Designing a nanobody against a Variovorax lysozyme inhibitor

The surface covered here, on a lysozyme inhibitor from Variovorax, runs from a proline-rich loop across neighboring strands to the edge of a helix. The binder is a nanobody, and each design mutates the best version so far, called the working design. Structures and binding outcomes alike are predictions, with no experimental measurements behind them.

Target sequence: MQKAWLKALGPRETDRWLVRREGPAPEPQWVTVDGTRYLLHAFCKPHDCHDNNAIALYDQGSGGIYGLVQRDGRNKLVGAPPPALAPQLERLWREQWRQKN

Starting nanobody: QVQLVESGGGLVQAGDSLTLSCAASGRTSIIARMGWFRQHPGKEREFVASISLFFDRTYYADSVKGRFTISRDDVKNMVYLQMNSLKPEDTAVYYCAARRLRDRGDSGPRFDYWGQGTQVTVSS

Modelled complex:
Amino acid sequence: MQKAWLKALGPRETDRWLVRREGPAPEPQWVTVDGTRYLLHAFCKPHDCHDNNAIALYDQGSGGIYGLVQRDGRNKLVGAPPPALAPQLERLWREQWRQKN
Amino acid sequence: QVQLVESGGGLVQAGDSLTLSCAASGRTSIIARMGWFRQHPGKEREFVASISLFFDRTYYADSVKGRFTISRDDVKNMVYLQMNSLKPEDTAVYYCAARRLRDRGDSGPRFDYWGQGTQVTVSS
Repeated sequence: MQKAWLKALGPRETDRWLVRREGPAPEPQWVTVDGTRYLLHAFCKPHDCHDNNAIALYDQGSGGIYGLVQRDGRNKLVGAPPPALAPQLERLWREQWRQKN
Repeated sequence: QVQLVESGGGLVQAGDSLTLSCAASGRTSIIARMGWFRQHPGKEREFVASISLFFDRTYYADSVKGRFTISRDDVKNMVYLQMNSLKPEDTAVYYCAARRLRDRGDSGPRFDYWGQGTQVTVSS
């Protein structure tokens, strides 16, 4: 999984909380999106989670990973997700980082 | 789907050290966390230590911090509990436990798989 995540982020990404996923993180969870089962990862930048956070969908079958990264309040898709997955990544991101638990 | 087998329990004197081992077998790829619980005579099972298999994070009960260390060997599917400076109050049955990856929306925080337990007795 870590190798796929680094590829999805791209070679120029150096922020430790993104590259090493060193920040606060819940346990991964299974989700099914359009018939495909993914392992959902979520994590954020220590002490700055509101505007610096991420989710990632890991497909154990293919080894592929797709994510949504918020950096300084701006969201960006990573891993070149199929177009149909983008709204689902945005929905899962809002559920994780904008809904009160 | 997952079996857990503890080993390394026994009778020791106060101040001694002991290492417990837990071997996991079966569908170990679905495990998110492994840990140790203990049950004192006549009391409920209590948390001792756990390790996240995704984040290399360890957690300890206050009563064992600084004395116990949890570690893992991913190649052998083993989890260890190093117990140092043992006290008579550490006397208990020690259980290895594992928590599986949850489906989103599942609110069950409990451990799903349990070993049979290994007795640790610390004499004064």

Numbering runs sequentially along each chain, without an antibody numbering scheme. Mutations always belong to the nanobody.

In CDR3, R104 forms a salt bridge with the target's E95, lies against its Q29, L40 and L92, and pairs backbone to backbone with its W30. Does R104I improve binding? Prediction: no, binding declines. The complex cannot be modelled with confidence, but isoleucine probably lacks the reach and polar tip to engage E95.

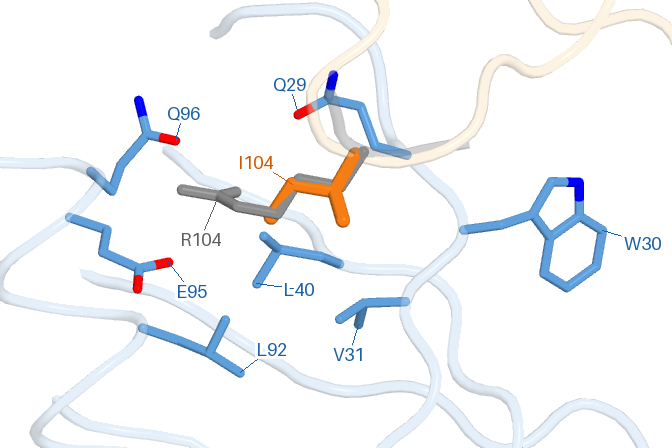
R104I beside target Q29, W30, L40, L92 and E95, with the old side chain gray, the new one orange and target residues blue. The close-ups each come from a single predicted structure, whose polar contacts are dashed; some don't hold up in repeat predictions, and the text doesn't count them.

In CDR2, F54 rests on the target's P28, L39 and H41, and F55 on its A25. Does F54G+F55G weaken or strengthen binding? Prediction: it weakens it greatly. No reliable pose emerges. Removing both rings likely costs nonpolar contact and loosens the loop.

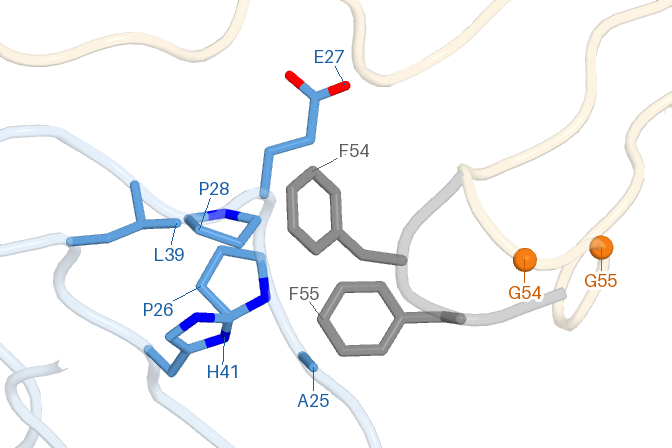
F54G+F55G laid onto the earlier pose, near target A25, P28, L39 and H41.

Near F54 and its contacts with target P28, L39 and H41, the nanobody's R57 hydrogen-bonds to the target backbone at E22 and G23. True or false: F54L+R57N boosts affinity. Prediction: false, affinity goes down. The binding geometry is uncertain, though both shorter side chains may fall short of their partners.

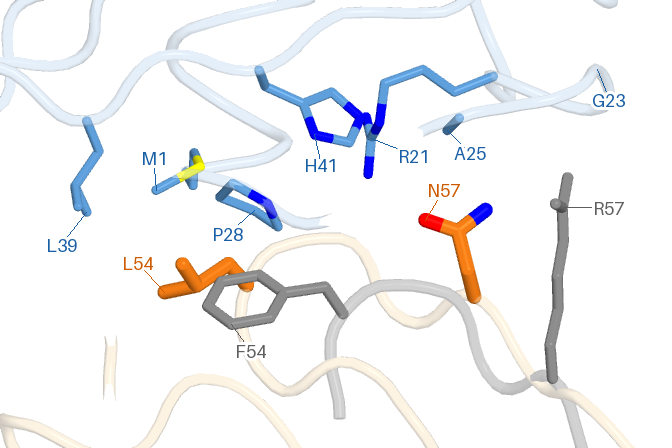
F54L+R57N near target G23, P28, L39 and H41.

CDR3's R102 and R104 both bond to the backbone of target W30, and R104 also reaches target E95. Does R102I+R104S improve on the working design? Prediction: no, binding declines. With no trustworthy pose, the cause is unclear, but losing the E95 salt bridge could be enough.

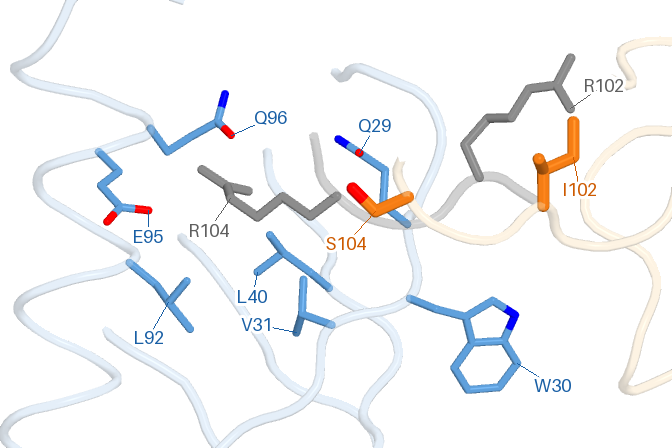
R102I+R104S near target W30, L40 and E95.

F55 touches target A25, while R57 bonds to the target backbone nearby. Does F55H+R57P weaken or strengthen binding? Prediction: it weakens it sharply. The nanobody cannot be placed confidently. Proline cannot donate arginine's hydrogen bonds and may distort CDR2, although histidine's share is unknown.

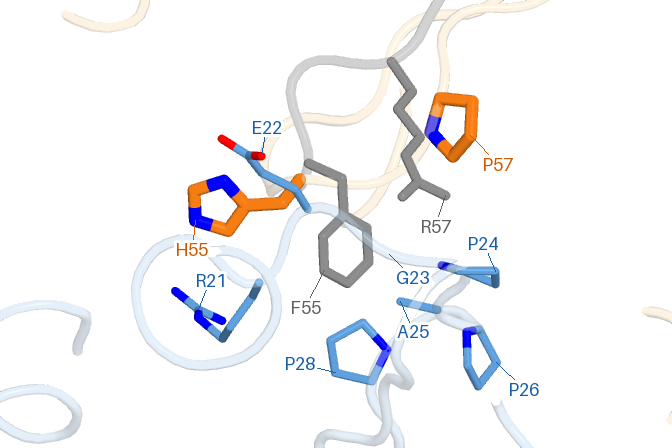
F55H+R57P laid onto the earlier pose, near target E22, G23 and A25.

In CDR3, L101 sits on the target's P28, W30 and L39, and D103 forms a salt bridge with its R37. True or false: L101F+D103E boosts affinity. Prediction: true, affinity goes up. F101 covers the same patch, while E103 keeps the bridge and also touches target W30. A broader ring and a longer acid could each help. This becomes the working design.

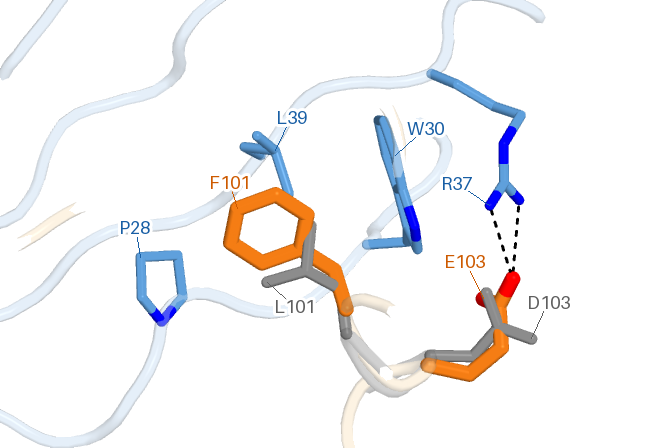
L101F+D103E with target P28, W30, R37 and L39.

F101 now covers target P28, W30 and L39, while G108, further along CDR3, has no lasting contact. Does F101Y+G108S improve binding? Prediction: yes, binding improves. Y101 holds the patch and adds a backbone-mediated hydrogen bond with target W30, while S108 stays off the target. Tyrosine may sit better, or serine may steady the loop. Both are carried forward.

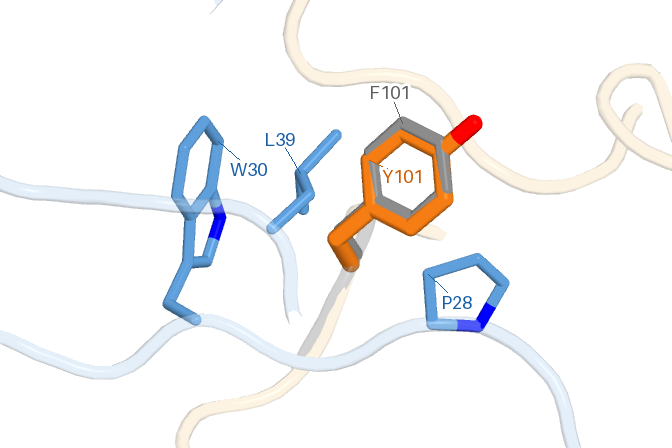
F101Y with target P28, W30 and L39.

F55 now spans target A25 through P28 and H41, and R104 bridges to target E95 close to the like-charged target R91. Does F55Y+R104K weaken or strengthen binding? Prediction: neither, it holds steady. Y55 keeps target A25 and P28, and K104 retains the salt bridge and backbone pairing. Both swaps seem conservative enough to be tolerated, and the working design stays.

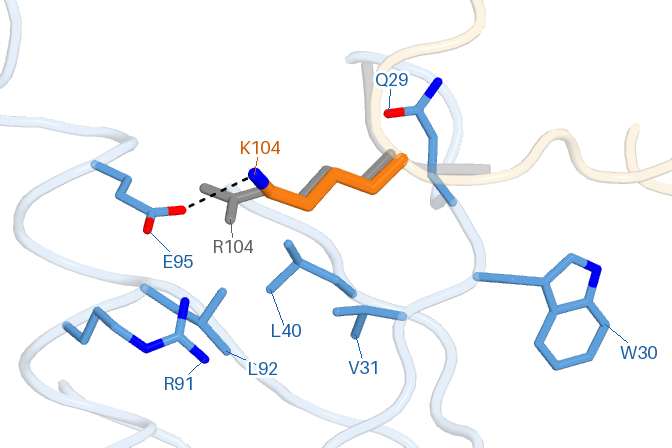
R104K with target W30, L40, R91 and E95.

P109 in CDR3 makes no consistent contact with the target. True or false: P109Y boosts affinity. Prediction: false, affinity stays level. Tyrosine also remains clear of the target, which probably explains the indifference. The mutation is not kept.

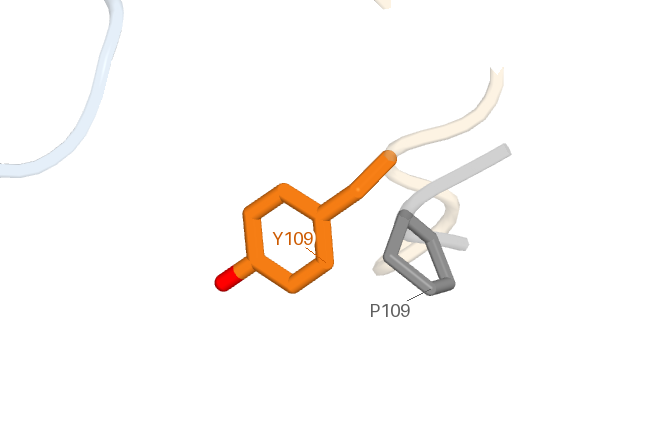
P109Y, with no target residue close enough to draw.

F54 contacts the target's M1, P28 and H41, and R102 meets its W30 through the backbone. Does F54P+R102E bind better than the working design? Prediction: no, binding declines. P54 loses hold of the target. E102 preserves the backbone bond but brings negative charge near target E27, so lost packing and repulsion are both plausible causes.

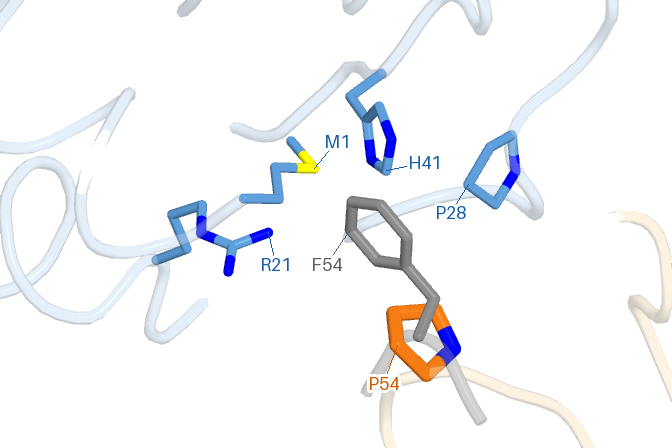
F54P near target M1, P28 and H41.

CDR3's R99 forms a salt bridge with target E27, and Y101 covers target P28, W30 and L39. Does R99Y+Y101T weaken or strengthen binding? Prediction: it weakens it greatly. Y99 only grazes E27, and T101 touches target Q29 and W30 but gives up P28 and L39. Losing a charge pair and nonpolar cover together likely explains the drop.

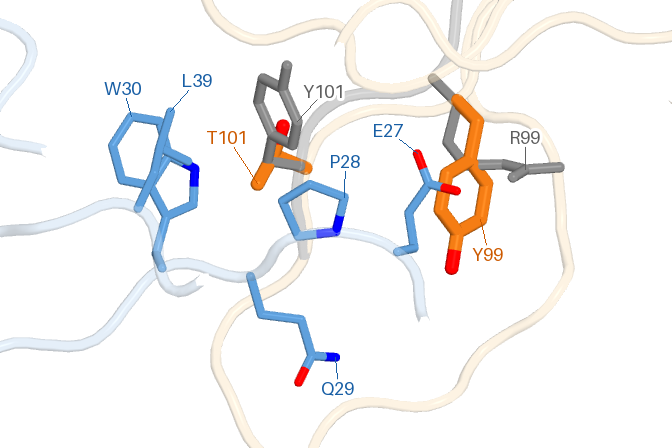
R99Y+Y101T with target E27, P28, W30 and L39.

S52 in CDR2 just brushes target E27, while R104 engages target W30, L40 and E95. True or false: S52L+R104G boosts affinity. Prediction: false, affinity falls steeply. L52 reaches target P28, but the nanobody's F54 leaves it. G104 loses the salt bridge, packing and backbone pairing, suggesting that this side chain helps hold CDR3 in place.

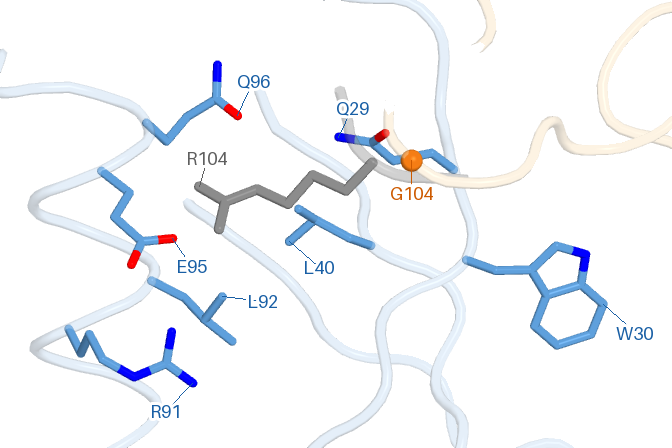
R104G near target W30, L40 and E95.

The nanobody's S29, in CDR1, has a backbone hydrogen bond with target Q60, and Y101 lies over target P28, W30 and L39. Does S29F+Y101I improve binding? Prediction: no, binding is on a par. F29 hardly meets Q60, while I101 keeps W30, L39 and the hydrogen bond to W30. A bulky nonpolar side chain seems adequate without a ring. Neither mutation is kept.

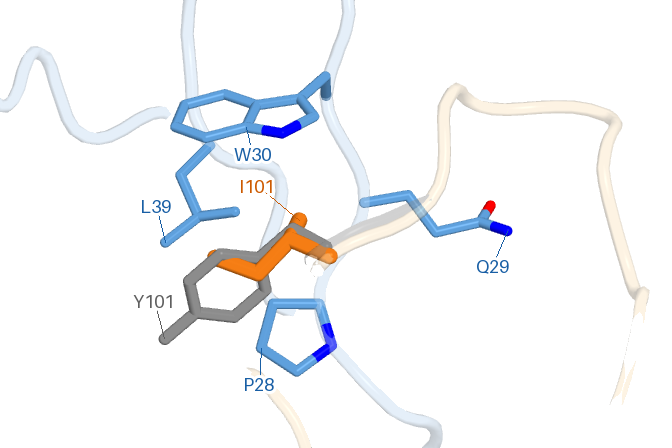
Y101I with target P28, Q29, W30 and L39.

In CDR1, A32 skims target E27 and R33 forms a salt bridge with it. Does A32Y+R33F weaken or strengthen binding? Prediction: it weakens it sharply. Y32 hydrogen-bonds to E27 and touches target P28, but F33 disengages and the nanobody's R104 loses its backbone bond to target W30. The added bulk may push the nanobody out of position, compounding the lost charge.

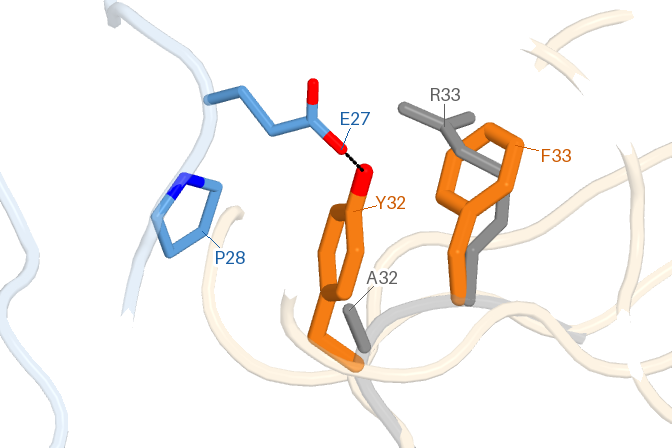
A32Y+R33F near target E27 and P28, with the old binder laid onto the new pose.

R33 pairs with target E27, and E103 with target R37. True or false: R33G+E103R boosts affinity. Prediction: false, affinity goes down. Both salt bridges vanish, and R103 makes only glancing contact with target Q29 and W30. Either loss could matter, and arginine is a poor electrostatic match for R37.

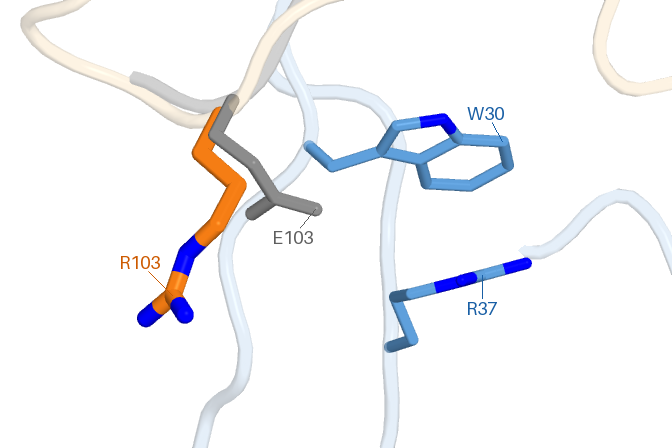
E103R near target W30 and R37.

F55 lies along the target loop from A25 to P28 and touches target H41. Does F55Q improve binding? Prediction: yes, binding improves. Q55 only brushes A25, while the nanobody's F54 shifts onto target P26 and E27. The contacts do not fully explain the gain, though a flexible polar side chain may let its neighbor settle. This becomes the working design.

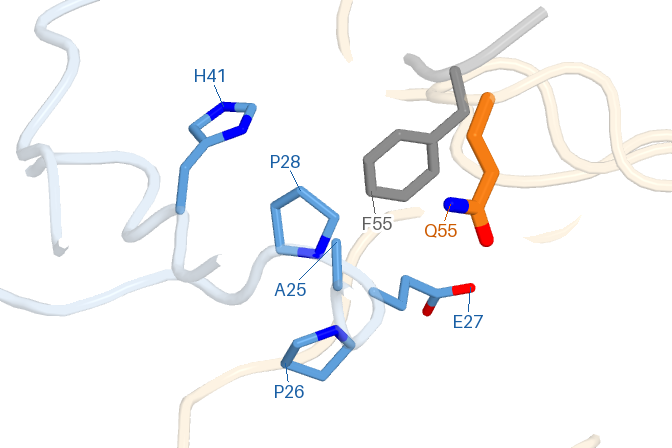
F55Q with target A25, P26, E27, P28 and H41.

Y101 now covers the target's E27, P28, W30 and L39. Does Y101R weaken or strengthen binding? Prediction: it weakens it greatly. R101 still touches W30 and L39 but loses E27, P28 and the hydrogen bond to W30. Despite the acid nearby, this largely nonpolar patch appears to suit a charged side chain poorly.

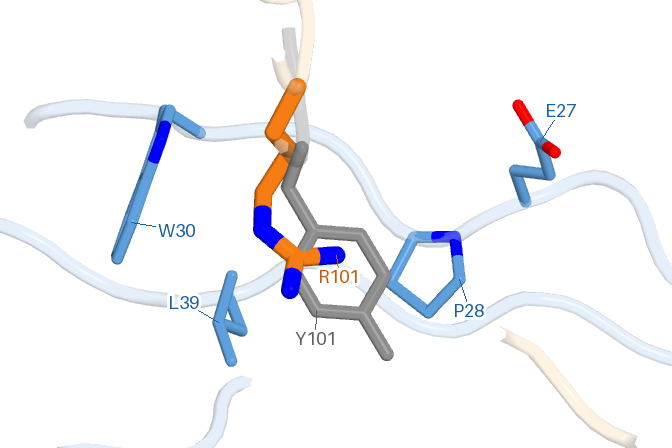
Y101R with target E27, P28, W30 and L39.

R104 contacts the target's W30, V31 and L40 and bridges to its E95, near its R91, while P109 remains off the target. True or false: R104Y+P109Y boosts affinity. Prediction: true, affinity goes up. Y104 keeps the backbone pairing, lies against V31, L40 and target L92, and hydrogen-bonds to E95 without a positive charge beside R91. Y109 makes no lasting contact and was neutral alone in an earlier design, so Y104 is the likelier cause. Both are carried forward.

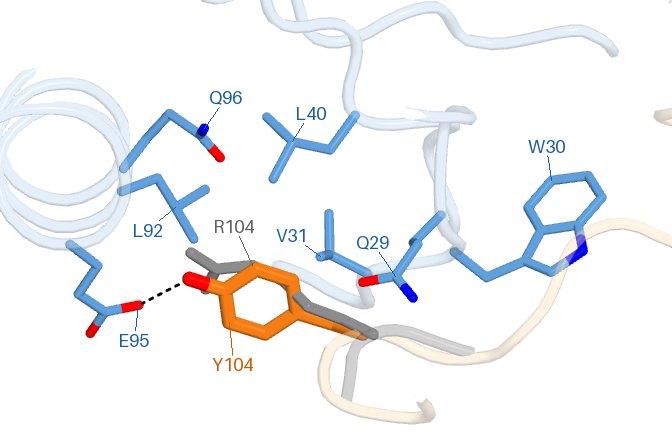
R104Y with target W30, V31, L40, L92 and E95.

R33 now only grazes target E27, while Y101 still covers target E27, P28, W30 and L39. Does R33E+Y101P improve on the working design? Prediction: no, binding declines sharply. E33 sets an acid beside E27, and P101 retains only L39. Proline also lacks a backbone NH to donate, so repulsion, lost cover and lost hydrogen bonding may all contribute.

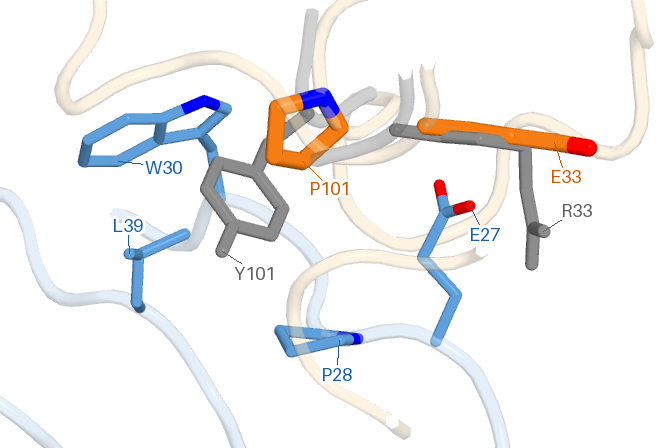
R33E+Y101P with target E27, P28, W30 and L39.

The best design overall carries F55Q+L101Y+D103E+R104Y+G108S+P109Y. It is predicted to bind far better than the start, with a confidently modelled interface.

Final nanobody: QVQLVESGGGLVQAGDSLTLSCAASGRTSIIARMGWFRQHPGKEREFVASISLFQDRTYYADSVKGRFTISRDDVKNMVYLQMNSLKPEDTAVYYCAARRYREYGDSSYRFDYWGQGTQVTVSS

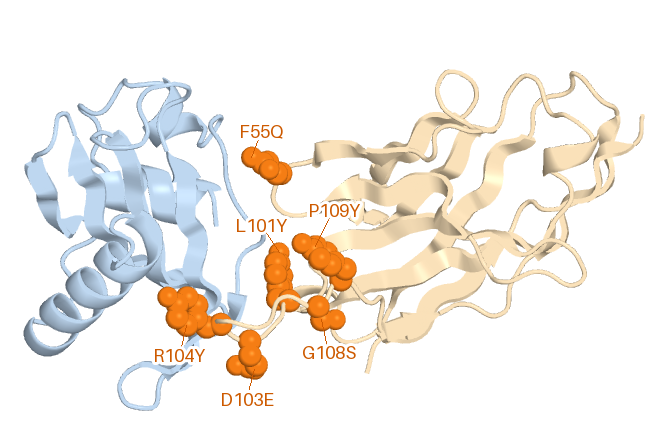
The final complex, with the target pale blue, the nanobody pale orange and side chains that differ from the start as orange spheres.

The predictions favor a CDR3 that hydrogen-bonds along the target's Q29 and W30, anchored by nanobody positions 101 and 104. At 101 they favor a large, mostly nonpolar side chain over target P28, W30 and L39, with tyrosine doing well and isoleucine apparently tolerated. At 104 they favor a long side chain with a polar tip that crosses target L40 to reach E95. Arginine and lysine serve, and tyrosine appears in the best design.

Around these anchors, the predictions favor an acid at nanobody position 103 facing target R37, arginines at 99 and 33 near target E27, and phenylalanine at 54 over target P28, though these were only changed in pairs. Position 55 does better with glutamine than phenylalanine, and in the final model it bonds to the backbone of target G23. The changes to avoid are arginine at 101, short side chains at 104 and, on the evidence of paired mutations, acids near target E27 and glycine or proline at the contact positions.